# Nanobody substitutions against a Nudix hydrolase domain-containing protein

The nanobody covers a largely nonpolar surface of its target, a Nudix hydrolase domain-containing protein, where a helix and the loop after it lie beside several strands. All structures and effects on binding described here are computed, not measured.

Target sequence: MTEFDIGEFFIHGEARDVAGEFQAVIVLRAKPPLRSLSHHQVARDRWFKTAELAEAAAREAALALKQAVDQGALEP

Starting nanobody: QLQLVESGGGLVQAGGSMRLSCAASRNGPLDIVGWHRQAPGKQRELVAKILDGVINYADSVKGRFTISRDNTKNTVYLQMNSLKVEDTAVYYCAAIVISDARLYWGQGTQVTVSS

Modelled complex:
């Protein structure tokens, strides 16, 4: 699992199984002492046949999100 | 395409207060929002941000500035109290929509604090 540090959260991409089709999702995991987990679907116009394909797309989106955060200097 | 428009800047005396607003051109959640500023001769710096409900401030503004949002109006605010001359800068609204994985900037609003 490749995680990126964006301040108070780590992010990573994962696949989500929805009735035999896979979605690409970015997960935000709060750093301690906060305890939160949130999920955000990405690439909403794409359907993935395998978990591996969805996870790869999610990982690319997570990297792009990390880069957007860095470019905006939105990290502490 | 998301567009961000800042308003509320201007001239204020040191010790005064000012509220900046940032309106988004479309409805929907702004997942990560922030205010940045750029003083003459300096690099743009983060002032305040909200990321998934978690708020952070630059050390130089803690206790004086408050970031907030009104999701019903798709608007982000920066309340600036106890203003100092060193707060003089162009203030920019910034937002990231996670599903887009893209950074959006406003055009900026000038804040000038006179002594």
């Amino acid at each position: 699992m490749t995680e990126f540090d964006i301040g108070e959260f780590f992010i990573h991409g994962e696949a989500r199984d929805v009735a035999g089709e896979f979605q690409a999702v970015i997960v935000l995991r709060a750093k301690p002492p906060l305890r939160s987990l949130s999920h955000h679907q990405v690439a909403r116009d794409r359907w993935f046949k395998t978990a591996e394909l969805a996870e790869a797309a999610a990982r690319e989106a997570a990297l792009a999100l990390k880069q957007a955060v860095d470019q905006g200097a939105l990290e502490p | 395409q998301l567009q961000l428009v800042e308003s509320g800047g201007g001239l204020v005396q040191a010790g005064g207060s000012m509220r900046l607003s940032c309106a988004a051109s479309r409805n929907g959640p702004l997942d990560i929002v922030g205010w940045h500023r750029q003083a003459p001769g300096k690099q743009r710096e983060l002032v305040a941000k909200i990321l998934d409900g978690v708020i952070n401030y630059a050390d130089s503004v803690k206790g004086r500035f408050t970031i907030s949002r009104d999701n019903t109006k798709n608007t982000v605010y920066l309340q600036m109290n106890s203003l100092k001359v060193e707060d003089t800068a162009v203030y920019y609204c910034a937002a990231i929509v996670i599903s887009d994985a893209r950074l959006y900037w406003g055009q900026g609003t000038q804040v000038t604090v006179s002594s």

Numbering runs sequentially along each chain, without an antibody scheme. At the start, the binder's CDR3 loop sets I96, I98, A101 and L103 against the target helix, with I98 also reaching the strands. CDR2 covers target E8, F9, L28 and S38, while the framework meets target G72 and L74.

## 1. N56R + I96W

Relative to the starting design, N56R + I96W is expected to hurt binding. In CDR2, arginine replaces a hydrogen bond to target E8 with a salt bridge. In CDR3, tryptophan leaves target V69 and L74 for A64 and L65, and binder H36 loses its hydrogen bond to the target G72 backbone. The bulky ring may unseat the binder, though neither substitution is tested alone.

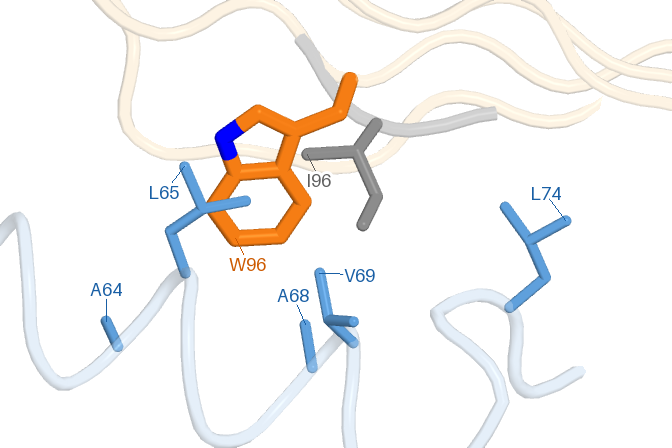
I96W near target A64, L65, A68, V69 and L74, with the old side chain gray, the new one orange and target residues blue. Only one of the repeated predictions is pictured each time, with dashes for its possible hydrogen bonds; only those that persist from model to model count as bonds in the text.

## 2. L103T

L103T, in CDR3, is expected to hurt. Leucine rests against target Q71 and G72 at the helix end, whereas threonine touches only A73, and binder I96 loses target A68. The shorter, more polar side chain probably covers the helix less well.

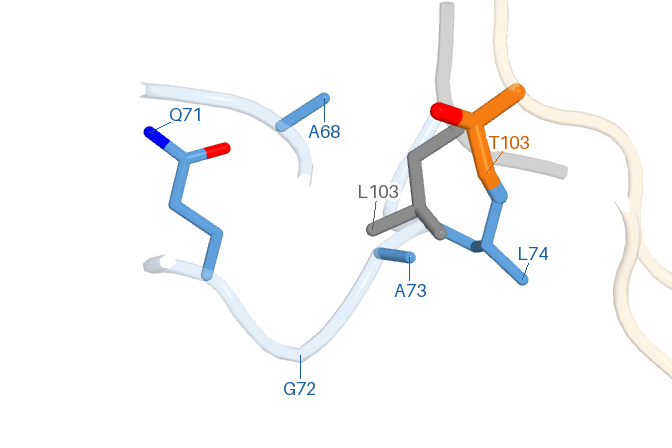
L103T beside target Q71, G72 and A73.

## 3. D52S

Little change is expected from D52S in CDR2. Serine stays against target F9 but gives up aspartate's contact with L28 and hydrogen bond to S38. Those interactions apparently add little as aspartate makes them, and the start remains the best design so far.

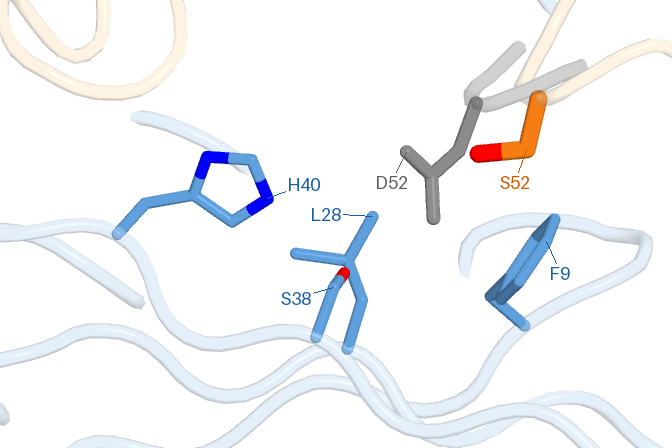
D52S with target F9, L28, S38 and H40.

## 4. S99N + L103Y

The CDR3 pair S99N + L103Y is expected to hurt. Where serine only grazes the target, asparagine hydrogen-bonds to the backbone of target A43 and touches target R44. Tyrosine lies across target A68, V69 and G72, but the bond from binder H36 to G72 disappears. The ring may crowd the neighbouring framework contact, although the pair leaves the cause open.

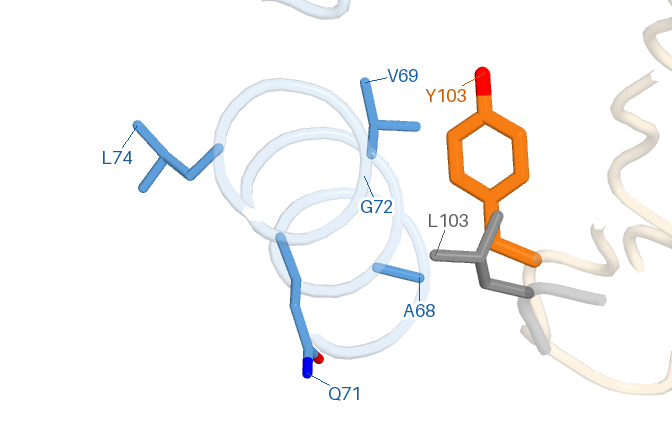
L103Y against target A68, V69, Q71 and G72.

## 5. I96T

On its own, I96T is expected to hurt. Isoleucine fits among target A68, V69 and L74, while threonine merely brushes L65. Binder A101 and L103 also lose target A64 and Q71, respectively. Both side chains are branched, so the cost likely comes from shrinking the nonpolar surface and bringing a hydroxyl into a greasy patch.

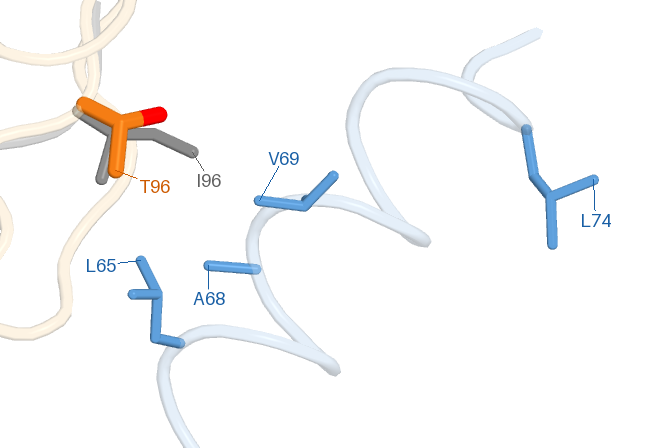
I96T among target L65, A68, V69 and L74.

## 6. V54L

V54L, in CDR2, is expected to make no real difference. Leucine touches target E8, F9 and L34 just as valine does, so its extra carbon finds no new partner.

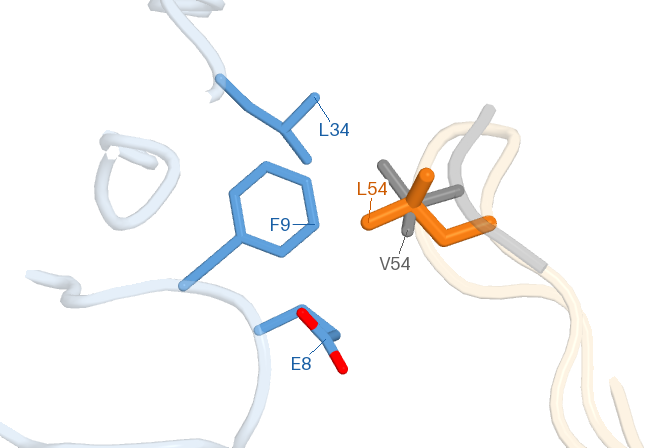
V54L next to target E8, F9 and L34.

## 7. L51Y

Predicted binding stays about level with L51Y. This CDR2 tyrosine keeps target F9, reaches L28 and hydrogen-bonds to S38 and H40. Meanwhile, binder D52 and V54 both lose target F9. The gains may be offset by what the neighbours give up.

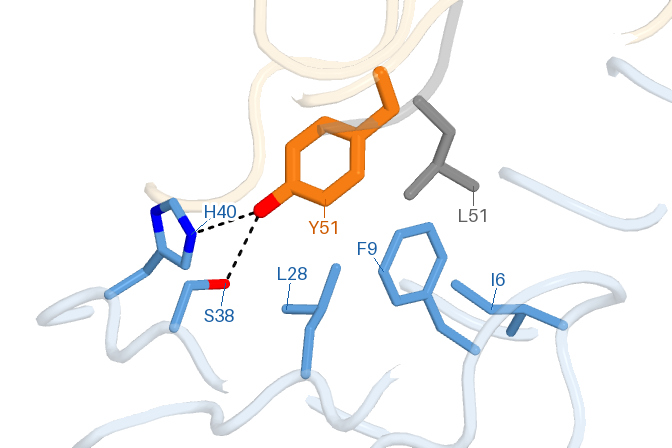
L51Y facing target F9, L28, S38 and H40.

## 8. V54I

V54I is expected to be neutral. Isoleucine retains target E8 and F9 but not L34, which suggests that this loop contact matters little. The starting sequence is still the best design so far.

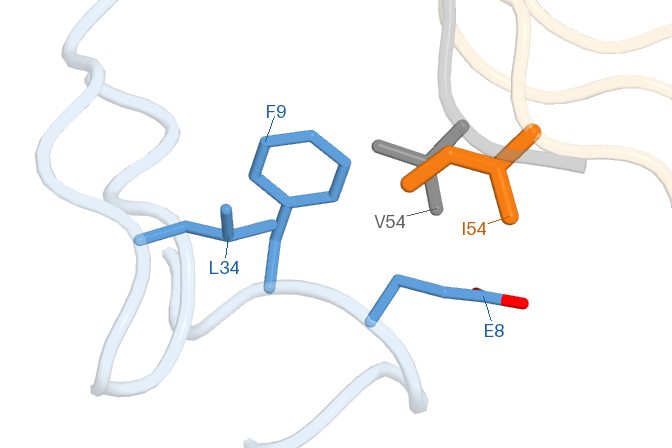
V54I alongside target E8, F9 and L34.

## 9. K49E + I98G

K49E + I98G is expected to hurt severely. The variant cannot be placed reliably on the target, so only the old contacts offer clues. Binder K49 in CDR2 holds target L74 through packing and a backbone hydrogen bond, and I98 in CDR3 sits among target I26, L28, H40 and L65. Glycine would vacate that space and loosen the loop, while glutamate might repel target E8. Either could be responsible.

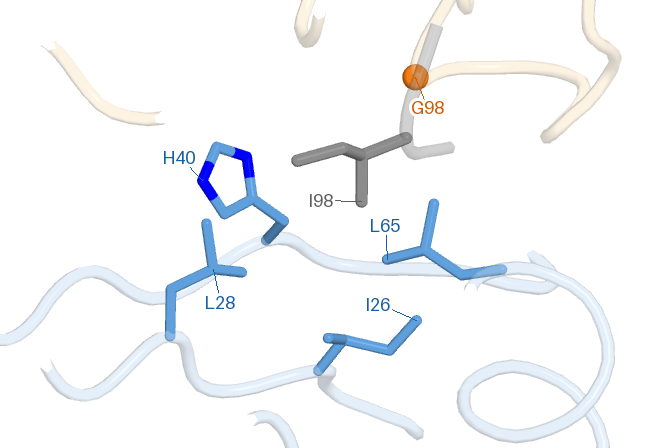
I98G laid onto the earlier design's pose, with target I26, L28, H40 and L65.

## 10. K49R + S99Y

Together, K49R + S99Y is expected to leave binding much as it is. Arginine trades target L74 for a salt bridge with E8 and a hydrogen bond to the I6 backbone. In CDR3, tyrosine leans on target R44, which serine hardly reaches. Position 49 may simply be exchanging comparable partners, or the two effects may cancel. Neither substitution is kept.

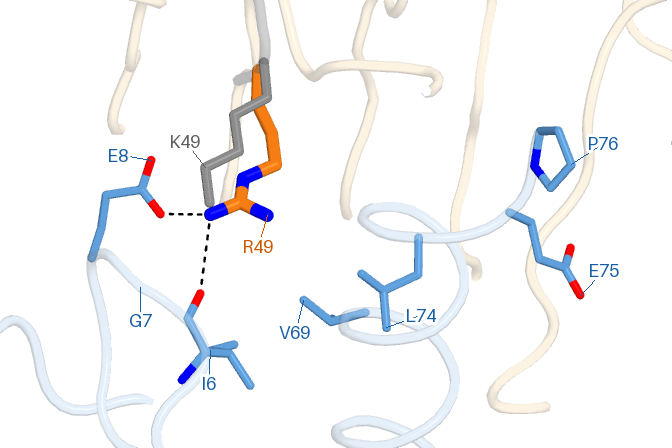
K49R near target I6, E8 and L74.

## 11. D52E

D52E is expected to help, giving a new best design so far. Glutamate preserves the contacts with target F9, L28 and S38 and adds a hydrogen bond to H40. Elsewhere, binder L103 gains target A68. Since the charge is unchanged, the likely advantage is reach: an extra methylene lets the carboxylate meet the polar strand residues more comfortably.

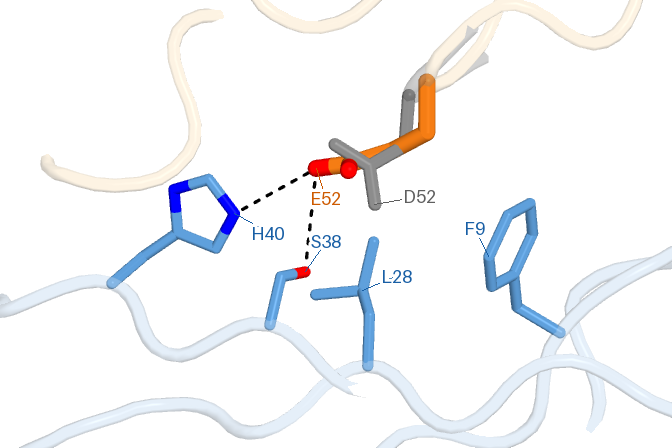
D52E facing target F9, L28, S38 and H40.

## 12. G53E

Added to D52E, G53E is expected to help and is carried forward too. Glycine has no stable contact here in CDR2, whereas glutamate hydrogen-bonds to target S36. Binder I32 and K49 settle against target L74, and binder L51 gains target L28, while E52 lets go of L28 and H40. The benefit may come from the new bond or from this wider adjustment.

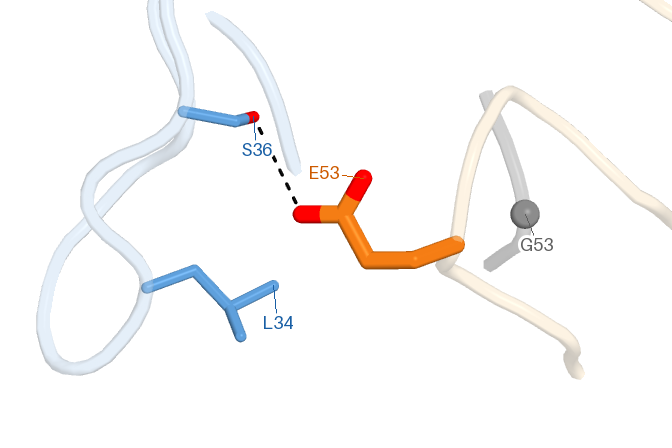
G53E beside target L34 and S36.

## 13. L103Y

With both glutamates in place, L103Y is expected to hurt badly. Leucine covers target A68, Q71 and G72, but tyrosine only skims A68. Binder I32 and I96 lose target L74, and the bond from binder H36 to target G72 breaks, as in design 4. Here tyrosine is the sole substitution, supporting the inference that its ring fits poorly at the helix end.

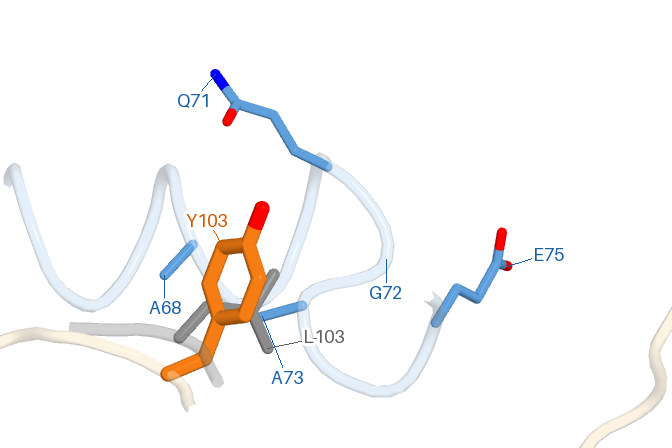
L103Y with target A68, Q71, G72 and A73.

## 14. G28A + A101V

The combination G28A + A101V is expected to help, and both substitutions join the best design so far. In CDR3, valine keeps alanine's contacts with target A64 and L65 and extends to V42 and A61. Binder I96 also gains target L65. Position 28, in CDR1, has no lasting target contact before or after. Filling nonpolar space with valine is the more apparent explanation, but an effect of alanine on loop shape cannot be excluded.

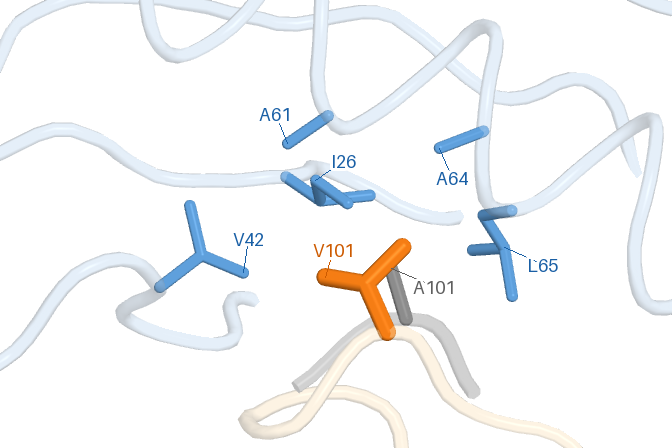
A101V among target V42, A61, A64 and L65.

## 15. V54I + L103E

V54I + L103E is expected to hurt considerably. Isoleucine adds a contact with target L34. Glutamate leaves target Q71 and hydrogen-bonds to the A73 backbone. Binder H36 switches its bond from target G72 to A73, and binder K49 and E52 lose theirs to target L74 and S36. Because V54I alone is neutral in design 8, albeit on an earlier background, the charge at position 103 is the likelier cause.

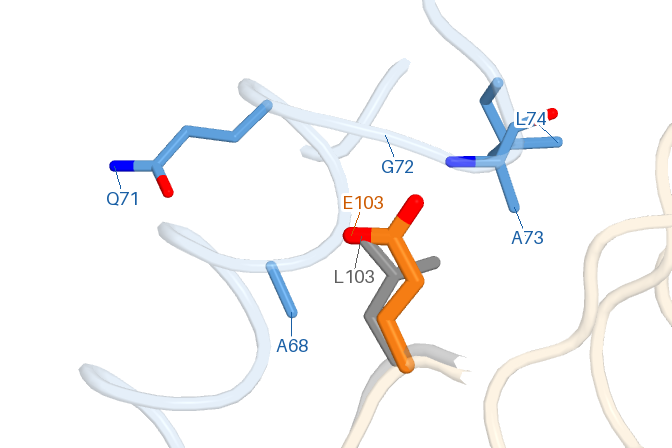
L103E near target Q71, G72, A73 and L74.

## 16. L51F + E52R

In CDR2, L51F + E52R is expected to hurt. Phenylalanine keeps target F9 and L28 and adds I6. Arginine retains target F9 and S38 but lacks glutamate's hydrogen bond to S36, and binder N56 loses its bond to target E8. Since another aromatic is tolerated at position 51 in design 7, suspicion falls on the longer, oppositely charged arginine, though it is not tested alone.

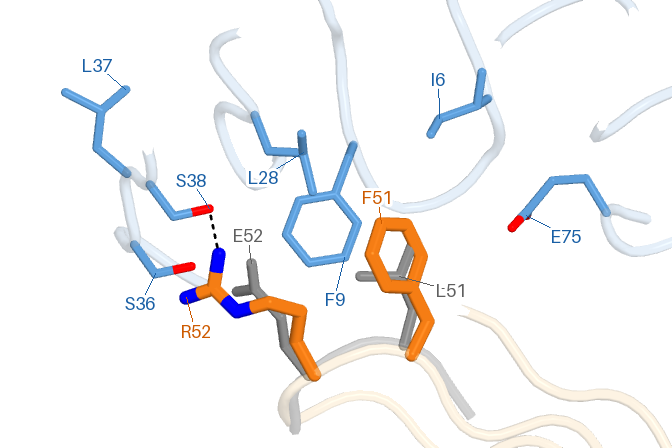
L51F + E52R with target I6, F9, L28, S36 and S38.

## 17. I32F

No appreciable shift is expected from I32F in CDR1. Phenylalanine exchanges target L74 for I6, L28 and V69. Binder L51 loses target F9 and L28, while binder E52 regains L28 and moves a hydrogen bond from S36 to H40. The ring seems to redistribute packing without improving it, and isoleucine stays.

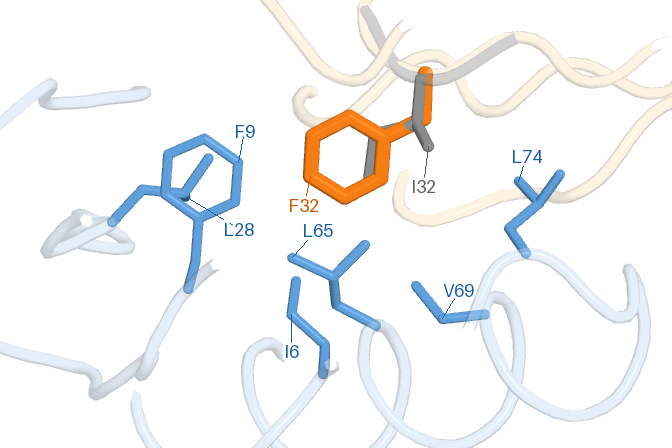
I32F among target I6, L28, V69 and L74.

## 18. V54T

V54T is expected neither to help nor to hurt. Threonine resembles valine in shape and touches the same target residues, E8 and F9. Its hydroxyl is tolerated here, unlike at position 96, perhaps because this site is more open to water. Valine is retained.

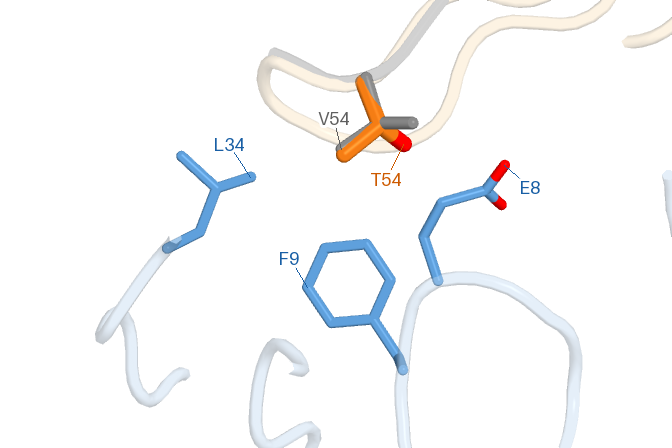
V54T beside target E8, F9 and L34.

## The best design and what the target favors

Design 14 is the best overall. It carries G28A + D52E + G53E + A101V and is predicted to bind far better than the start, with a confidently modelled interface.

Final nanobody: QLQLVESGGGLVQAGGSMRLSCAASRNAPLDIVGWHRQAPGKQRELVAKILEEVINYADSVKGRFTISRDNTKNTVYLQMNSLKVEDTAVYYCAAIVISDVRLYWGQGTQVTVSS

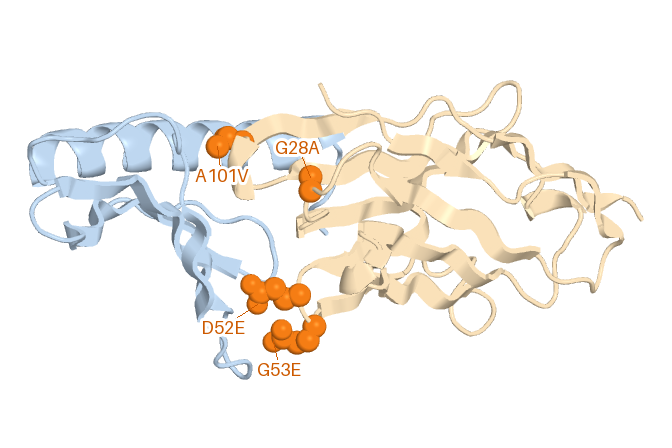
The final complex, with the target pale blue, the binder pale orange and side chains that differ from the start as orange spheres.

Along the target helix, the predictions favor medium-sized aliphatic side chains in CDR3. Binder I96 covers target L65, A68, V69 and L74, and binder I98 bridges the helix and strands. Binder V101, introduced together with A28, reaches target V42 and A61. Binder L103 covers the helix end, near where H36 and K49 hydrogen-bond to the target backbone at G72 and L74.

Over the strands, the predictions favor nonpolar contact with target F9 surrounded by polar partners. Binder E52 bonds to target S36 and S38, and binder K49 and N56 engage target E8. Glutamate is also preferred to glycine at position 53, although its bond to S36 does not persist in the final model. Binder positions 32 and 51 accept the aromatics tried, and position 54 accepts leucine, isoleucine or threonine, all without gain.

The predictions disfavor threonine at binder position 96 and threonine, tyrosine or probably glutamate at 103. Paired substitutions also cast doubt on tryptophan at 96, glycine at 98 and charge reversal at 49 or 52. Overall, they favor snug aliphatic packing on the helix that leaves the neighbouring backbone hydrogen bonds intact.